Designing a nanobody against a bacterial YCII-related protein

The target is a YCII-related domain-containing protein from bacteria, and the sequence used here may be just one domain of it.

Target sequence: MWYLVLSRPLVAREQMMGSLDDHLAWMRSQHDASNVLFSGPTADHSMGIYVIRATSREEAQTVADSDPFHSLGFRNYEMLDWEVHQVMGAGPFSSGEMAFRREMAGGAVT

The binding site brings together pieces of helix, strand and loop, with a mix of greasy and polar side chains. Facing it is a nanobody, a single antibody domain of 112 residues.

Starting nanobody: EVQLVESGGGLVQAGGSLRLSCVASGITISNSRTAWYRQPPGNERDWVATIFNGKLKYADSVKGRFTVSRDNAKNTLYLQMNSLEPEDTATYYCWDGKKNIWGQGTLVTVSS

Here is the predicted structure of the unmutated complex.
Amino acid sequence: MWYLVLSRPLVAREQMMGSLDDHLAWMRSQHDASNVLFSGPTADHSMGIYVIRATSREEAQTVADSDPFHSLGFRNYEMLDWEVHQVMGAGPFSSGEMAFRREMAGGAVT
Amino acid sequence: EVQLVESGGGLVQAGGSLRLSCVASGITISNSRTAWYRQPPGNERDWVATIFNGKLKYADSVKGRFTVSRDNAKNTLYLQMNSLEPEDTATYYCWDGKKNIWGQGTLVTVSS
Repeated sequence: MWYLVLSRPLVAREQMMGSLDDHLAWMRSQHDASNVLFSGPTADHSMGIYVIRATSREEAQTVADSDPFHSLGFRNYEMLDWEVHQVMGAGPFSSGEMAFRREMAGGAVT
Repeated sequence: EVQLVESGGGLVQAGGSLRLSCVASGITISNSRTAWYRQPPGNERDWVATIFNGKLKYADSVKGRFTVSRDNAKNTLYLQMNSLEPEDTATYYCWDGKKNIWGQGTLVTVSS
């Protein structure tokens, strides 16, 4: 299952900047471990967005809670259970596309 | 109705101590990320301290002087503030991350 994280600041940007390196290192480790698929800010920088691959919402919440920006109280997040039906280059639900989605998503696709 | 209500703020001289309380109702805070923030007059809100899963974290500006704790039986978050400085003057808010709710705040004024 995919979990969309919408992360918003609780404090001014200046206070977060002292922990930016810790957050980026954490994010790199999540990408390396294949826990996070995509990550980045919105263009206006009002929000951080990332997509977690997990077997349950509780597991995804554990990942999001471990973000230094969340654990240090600089940001809070909203989490959406996201059913990803299409990926660029993967069209409607052919048997090959369903097998591909199942492998990429850990076996949970429609 | 979910509420967080802060108390214990007031006027104190530099070097003094205060203990702030945040009583939660309508939620159980024992498994929540709960935290203290402060907003100095004319400035933006700053993070102060967090308690989550038995771990305590503090902003560098208060480390060694402030202690966050939680009494789960009373559903209450505390902030013990020692060695207060004029720079600690602010409205102090408690926050619960499970419901993303804020208290109304309690004013702390530290005079020199």

Residues are numbered sequentially along each chain, not by an antibody scheme. At the start, nanobody framework residues Y37 and W47 lie against target L10, V11 and L72 to F74, while nanobody E44 to W47 run past target L10, A12 and Q15. The three variable loops, CDR1 to CDR3, reach target L10, D65, H70, L72 and N76.

All structures and binding changes described here come from a computational model, and none has been measured. Each mutant is compared with the parent sequence, meaning the best design up to that point.

1. The first mutant combines K57Y in CDR2 with K98H in CDR3. Nanobody K57 rests against target L72, while K98 has no lasting partner. The pair is predicted to bind far worse and is dropped. The model cannot place this mutant reliably on the target, and this comparison alone cannot divide the blame between the mutations.

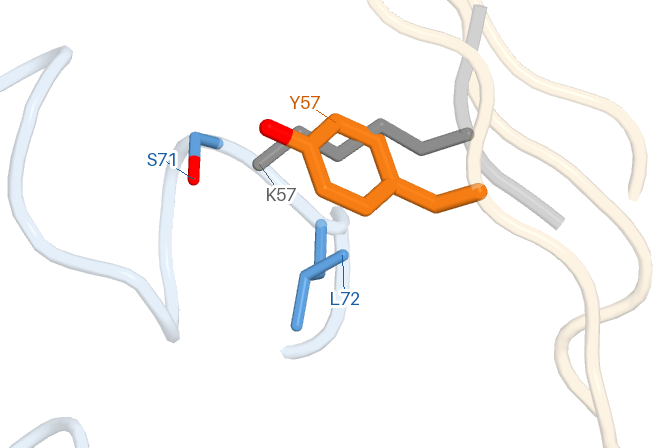
K57Y beside target S71 and L72, with the old side chain in gray, the new one in orange and target residues in blue. Dashes in these pictures mark polar contacts in a single prediction; the discussion ignores those that don't recur across predictions.

2. N100E puts a longer, negatively charged side chain in CDR3, where the asparagine hydrogen-bonds to target N76. Predicted binding is essentially unchanged, so the parent sequence stays. The glutamate keeps a hydrogen bond to N76 and also leans against it, suggesting that either polar group can do this job.

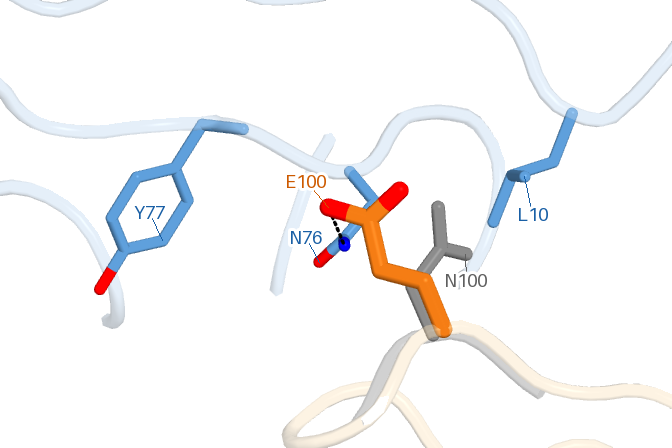
N100E with target L10, N76 and Y77.

3. N100A trims the same partner of target N76 to a methyl group. The modelled interaction gets much weaker, with no dependable binding geometry, and the mutation is discarded. Alanine's side chain cannot hydrogen-bond as asparagine and glutamate can, so the starting design probably relies on that polar link.

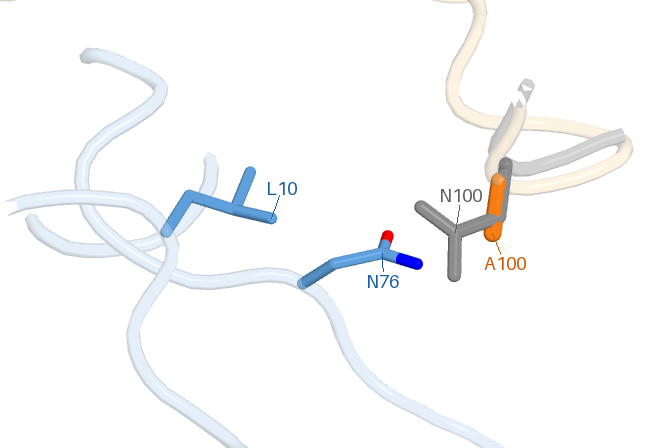
N100A near target L10 and N76.

4. K57Y now appears alone, replacing the flexible lysine that lies against target L72 with an aromatic ring. This mutant is predicted to bind worse, though not as badly as when K98H came with it, and it is not kept. Its placement is too uncertain for contacts to explain the loss.

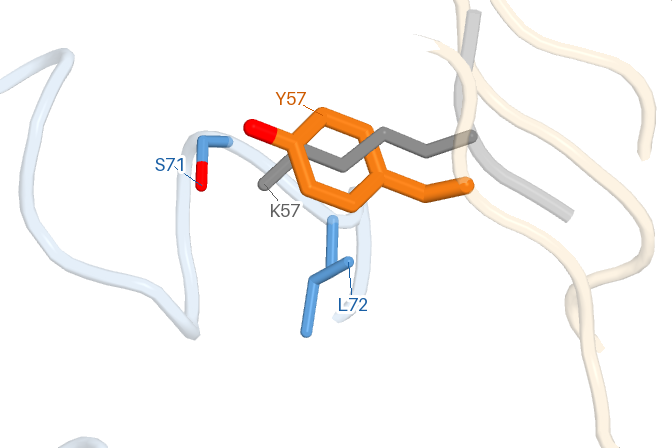
K57Y alone, next to target S71 and L72.

5. R33L in CDR1 comes together with F52W in CDR2. Nanobody R33 forms a salt bridge with target D65, lies against target H70 and hydrogen-bonds to its backbone; F52 also touches D65. Predicted binding is sharply reduced, and neither mutation is kept. No reliable complex emerges. Leucine cannot supply arginine's charge or hydrogen bonds, which is a plausible cause, but the bulkier tryptophan could contribute too.

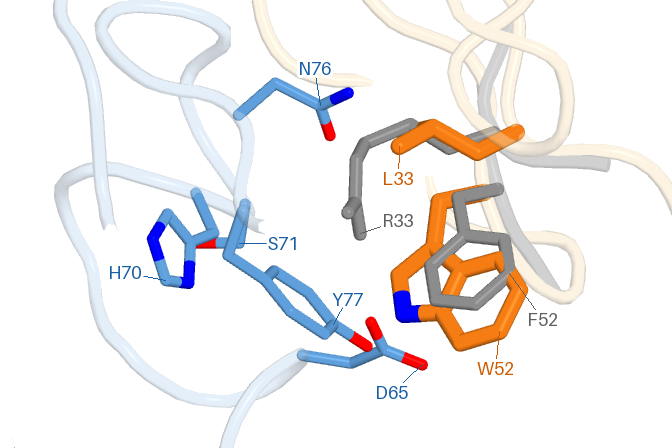
R33L and F52W laid onto the parent's pose, with target D65, H70, S71, N76 and Y77.

6. This mutant pairs W95F with N100E, both in CDR3. The tryptophan sits against target L10 and N76, and the asparagine hydrogen-bonds to N76. The modelled interaction gets much stronger, and the double mutant becomes the parent sequence. F95 keeps both of tryptophan's partners, E100 only grazes N76, and the backbone of nanobody G97 gains a hydrogen bond to N76. Since N100E alone made little difference, W95F is the likelier driver, although the two may cooperate. Perhaps the smaller ring lets the loop settle closer.

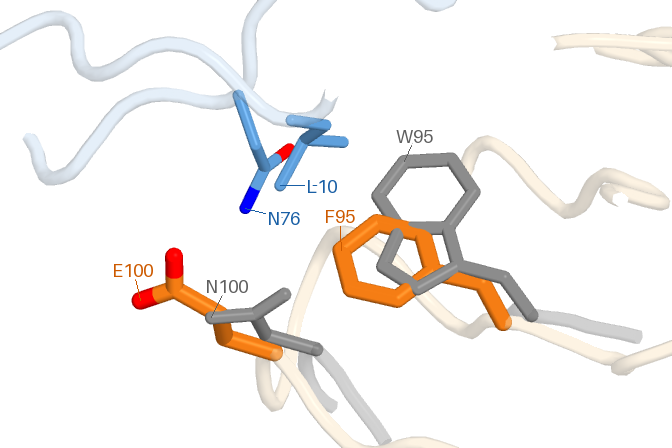
W95F and N100E with target L10 and N76.

7. R33N shortens and neutralizes the arginine, which in the new parent sequence reaches target N76 as well as D65 and H70. The mutation is expected to hurt badly and is dropped. The model finds no convincing way to dock it. Asparagine is polar, so polarity alone seems insufficient here: the position probably needs arginine's reach, its charge or both.

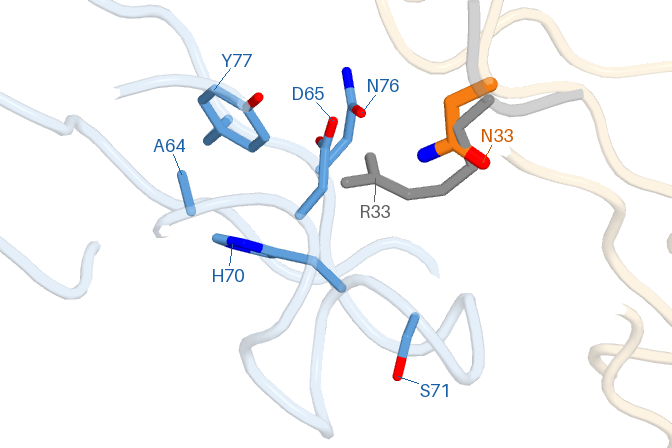
R33N laid onto the parent's pose, among target residues including D65, H70 and N76.

8. N53Q adds one carbon to a CDR2 side chain that has no stable contact with the target. Predicted binding stays about level, and the parent sequence is retained. Glutamine finds no steady partner either, which probably explains why the swap matters so little.

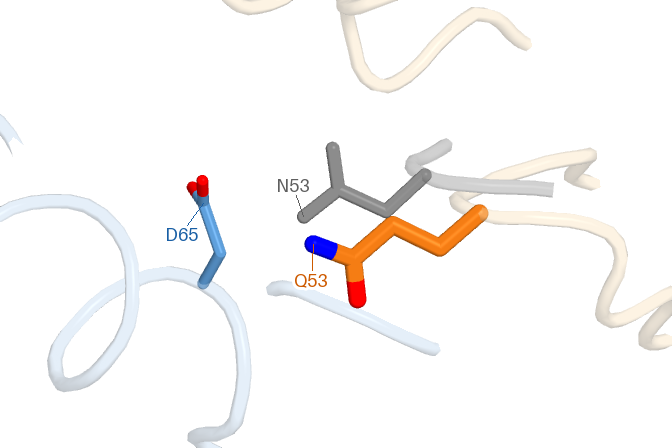
N53Q with target D65.

9. G97N adds a side chain to the CDR3 glycine whose backbone hydrogen-bonds to target N76. The modelled interaction gets weaker, so glycine stays. The backbone bond survives and nanobody E100 gains its own bond to N76, but framework R45 and D46 lose their hold on target Q15. A side chain here may nudge the nanobody enough to loosen another part of the interface.

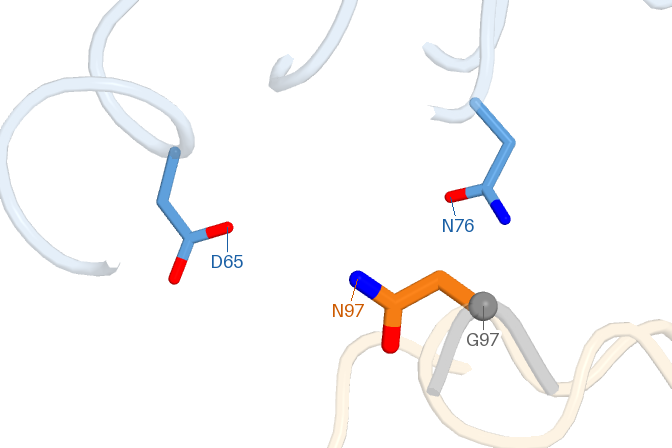
G97N near target D65 and N76.

10. F52N exchanges the ring touching target D65 for a small amide. There is no clear change in predicted binding, and the mutation is not carried forward. N52 hydrogen-bonds to D65, and nanobody R33 picks up contact with target Y77. The polar link appears to be a roughly even trade for the ring's surface contact.

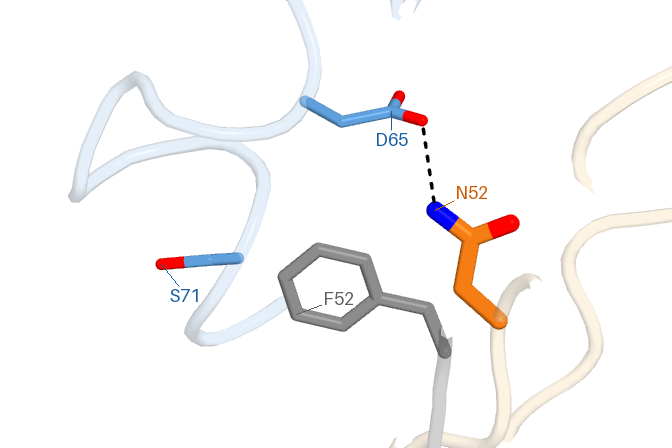
F52N beside target D65 and S71.

11. Next, F52N is combined with F95W, which restores the original tryptophan. In the parent sequence, F52 touches target D65, and F95 lies against target L10 and N76. The combination is predicted to bind far worse and is set aside, with no trustworthy complex to inspect. Because F52N alone was neutral, the result points to tryptophan fitting position 95 less well than phenylalanine.

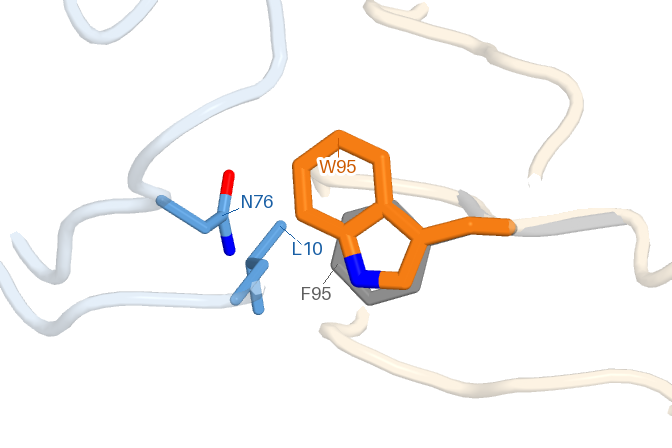
F95W laid onto the parent's pose, with target L10 and N76.

12. G97S places a small hydroxyl side chain on the glycine that bonds to target N76. Predicted binding is reduced, and the parent sequence stands. Serine keeps the backbone bond and touches target G73, but the nanobody shifts. Its R33 gains contacts with target G73 and R75 while losing the D65 salt bridge, and its Y37 loses both contact with target L10 and the hydrogen bond to G73. The new contacts apparently do not repay those losses.

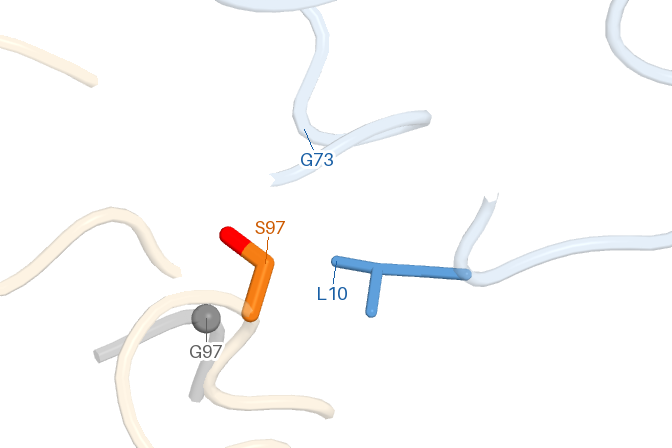
G97S with target L10 and G73, the parent nanobody laid onto the new pose.

13. G97D brings a negative charge to that same backbone partner of target N76. The mutation is expected to hurt severely and is discarded. The binding geometry is uncertain, so any reason is tentative: aspartate may crowd the loop, and burying its charge could add to the cost.

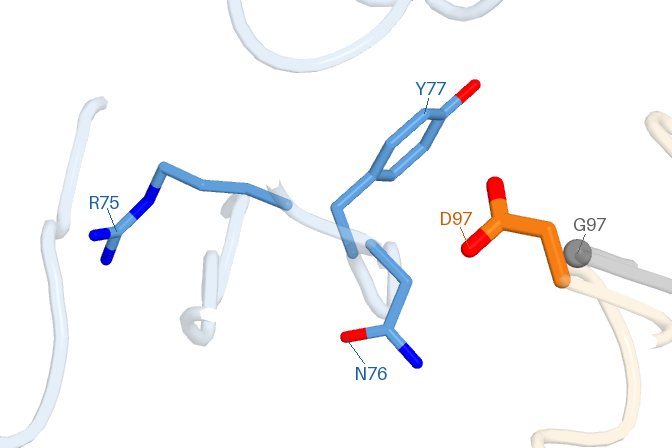
G97D with target R75, N76 and Y77.

14. F95L replaces the ring lying against target L10 and N76 with a smaller, branched hydrophobic group. The modelled interaction gets far weaker, so F95 remains. Leucine reaches L10 but not N76. Nanobody T50 gains contacts with target L72, but the salt bridge to target D65 disappears, as do the links from nanobody R45 to target Q15 and from nanobody W47 to L72. With tryptophan also disfavored, position 95 seems to need a flat ring of intermediate size.

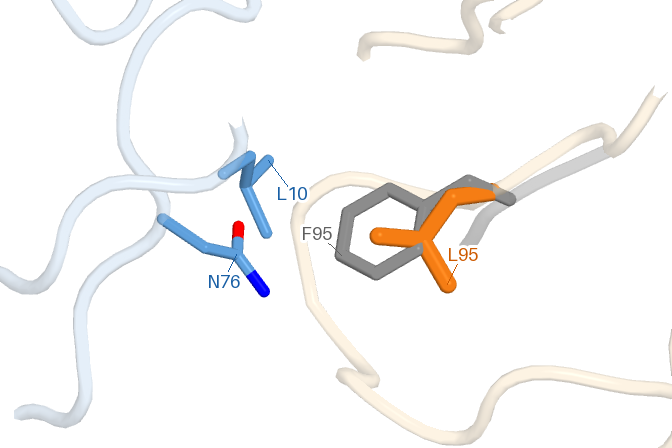
F95L beside target L10 and N76.

15. G97T introduces a side chain that branches right next to the backbone, where glycine hydrogen-bonds to target N76. Predicted binding is greatly reduced, the model settles on no clear arrangement, and the mutant is dropped. Asparagine, serine, aspartate and threonine all fall short, suggesting that this spot needs glycine's small size or its backbone flexibility.

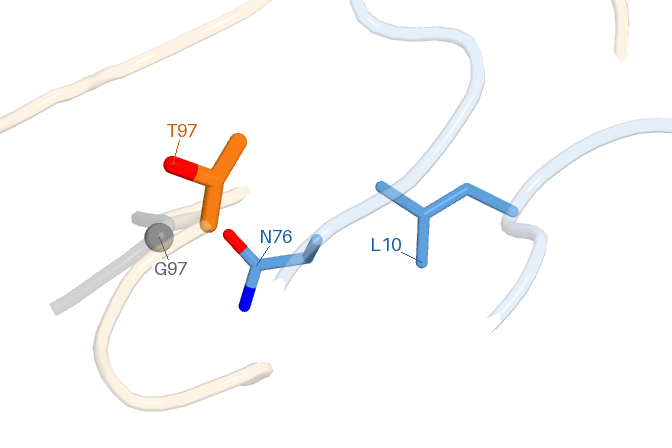
G97T laid onto the parent's pose, with target L10 and N76.

16. F52G and N53Y together move an aromatic ring one step along CDR2. Beforehand, F52 touches target D65 and N53 has no regular partner. This mutant is predicted to bind worse and is not adopted. Y53 takes over the D65 contact as G52 loses it, while nanobody D46 no longer nestles against target Q15 and nanobody K57 loses a hydrogen bond to target S71. The relocated ring may seat the loop differently, but neither mutation can be singled out.

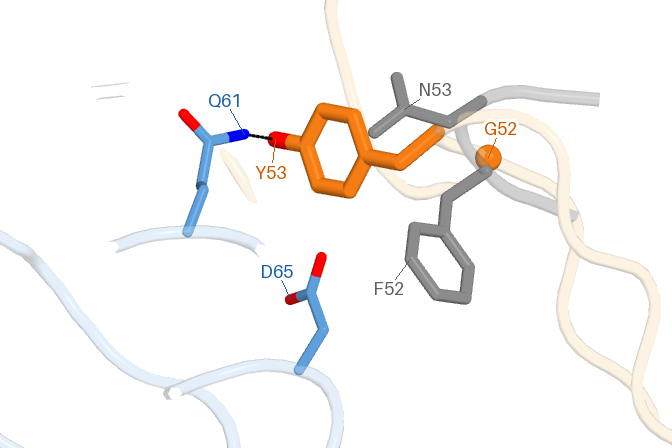
F52G and N53Y with target Q61 and D65, the parent nanobody laid onto the new pose.

17. K57Y is made in the parent sequence carrying F95 and E100, where the lysine hydrogen-bonds to target S71 and lies against S71 and L72. Predicted binding is improved, and the mutation is carried forward. Tyrosine covers both target residues, nanobody T50 now touches S71 and bonds to its backbone, and nanobody E100 bonds to target N76. The same mutation was unfavorable in the starting design, so its value depends on context. Possibly the altered CDR3 seats the nanobody in a way that leaves room for the ring.

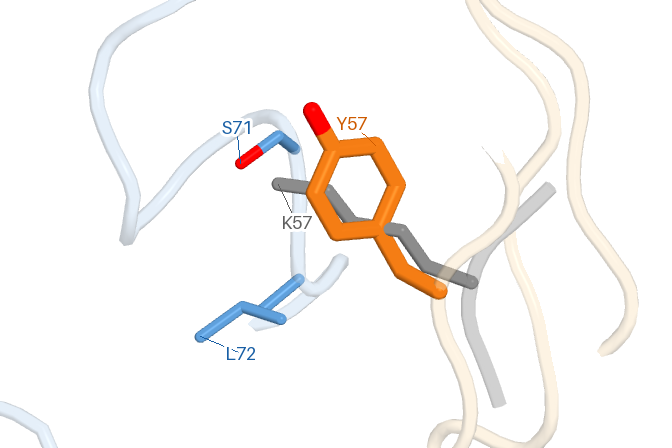
K57Y with target S71 and L72.

18. K98H changes a CDR3 lysine that only brushes target Q61. The modelled interaction gets stronger, and this mutant becomes the parent sequence. Histidine rests against target Q61 and D65 and hydrogen-bonds to D65, although nanobody W47 loses its bond to the backbone of target L72. A compact polar ring probably suits this helix surface better than a mobile lysine. That fit also seems to depend on context, since K57Y with K98H fared so poorly before W95F and N100E were in place.

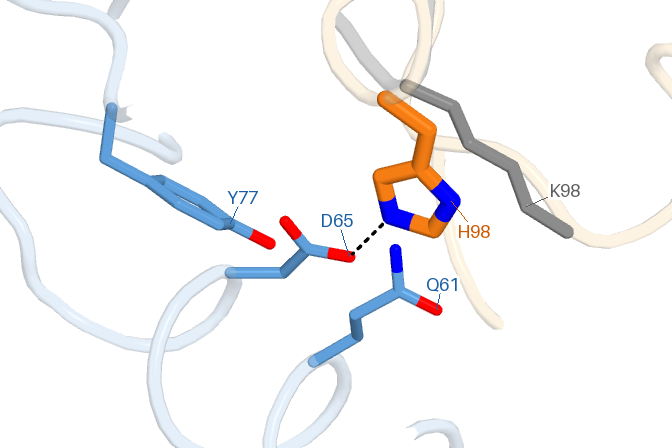
K98H with target Q61, D65 and Y77.

The best design overall carries K57Y, W95F, K98H and N100E. It is predicted to bind far better than the starting nanobody, and the model is confident about its interface.

Final nanobody: EVQLVESGGGLVQAGGSLRLSCVASGITISNSRTAWYRQPPGNERDWVATIFNGKLYYADSVKGRFTVSRDNAKNTLYLQMNSLEPEDTATYYCFDGHKEIWGQGTLVTVSS

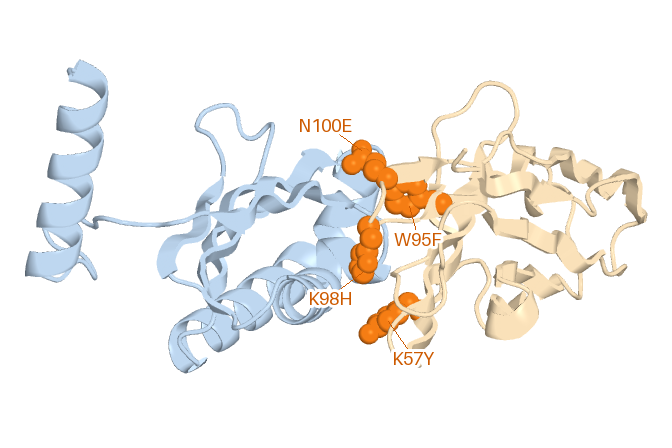
The whole final complex, with the target in pale blue, the nanobody in pale orange and the side chains that differ from the start as orange spheres.

So what does this target want from a binder? The predictions favor aromatic cover for its hydrophobic patch. Nanobody Y37, F95 and W102 gather around target L10, while nanobody W47 lies over target L72 to F74. Of these, only position 95 was varied, and it favors phenylalanine over leucine and, apparently, over tryptophan. Nearby, the model prefers glycine at nanobody position 97, with its backbone bonded to target N76. Position 100 accepts asparagine or glutamate in the starting design, though it is not a steady contact in the final one.

Around target D65, the predictions favor arginine at nanobody position 33 for the salt bridge, while position 52 tolerates either phenylalanine or asparagine. Once F95 and E100 are present, they also favor tyrosine at 57 against target S71 and L72, followed by histidine at 98 against target Q61 and D65.

The changes to avoid, by these predictions, are a shorter neutral residue at 33, a side chain at 97, a larger or nonaromatic residue at 95, alanine at 100, and moving the ring from 52 to 53. Y57 and H98 should not be assumed to transfer to another sequence, because their predicted benefit depends on the rest of the interface.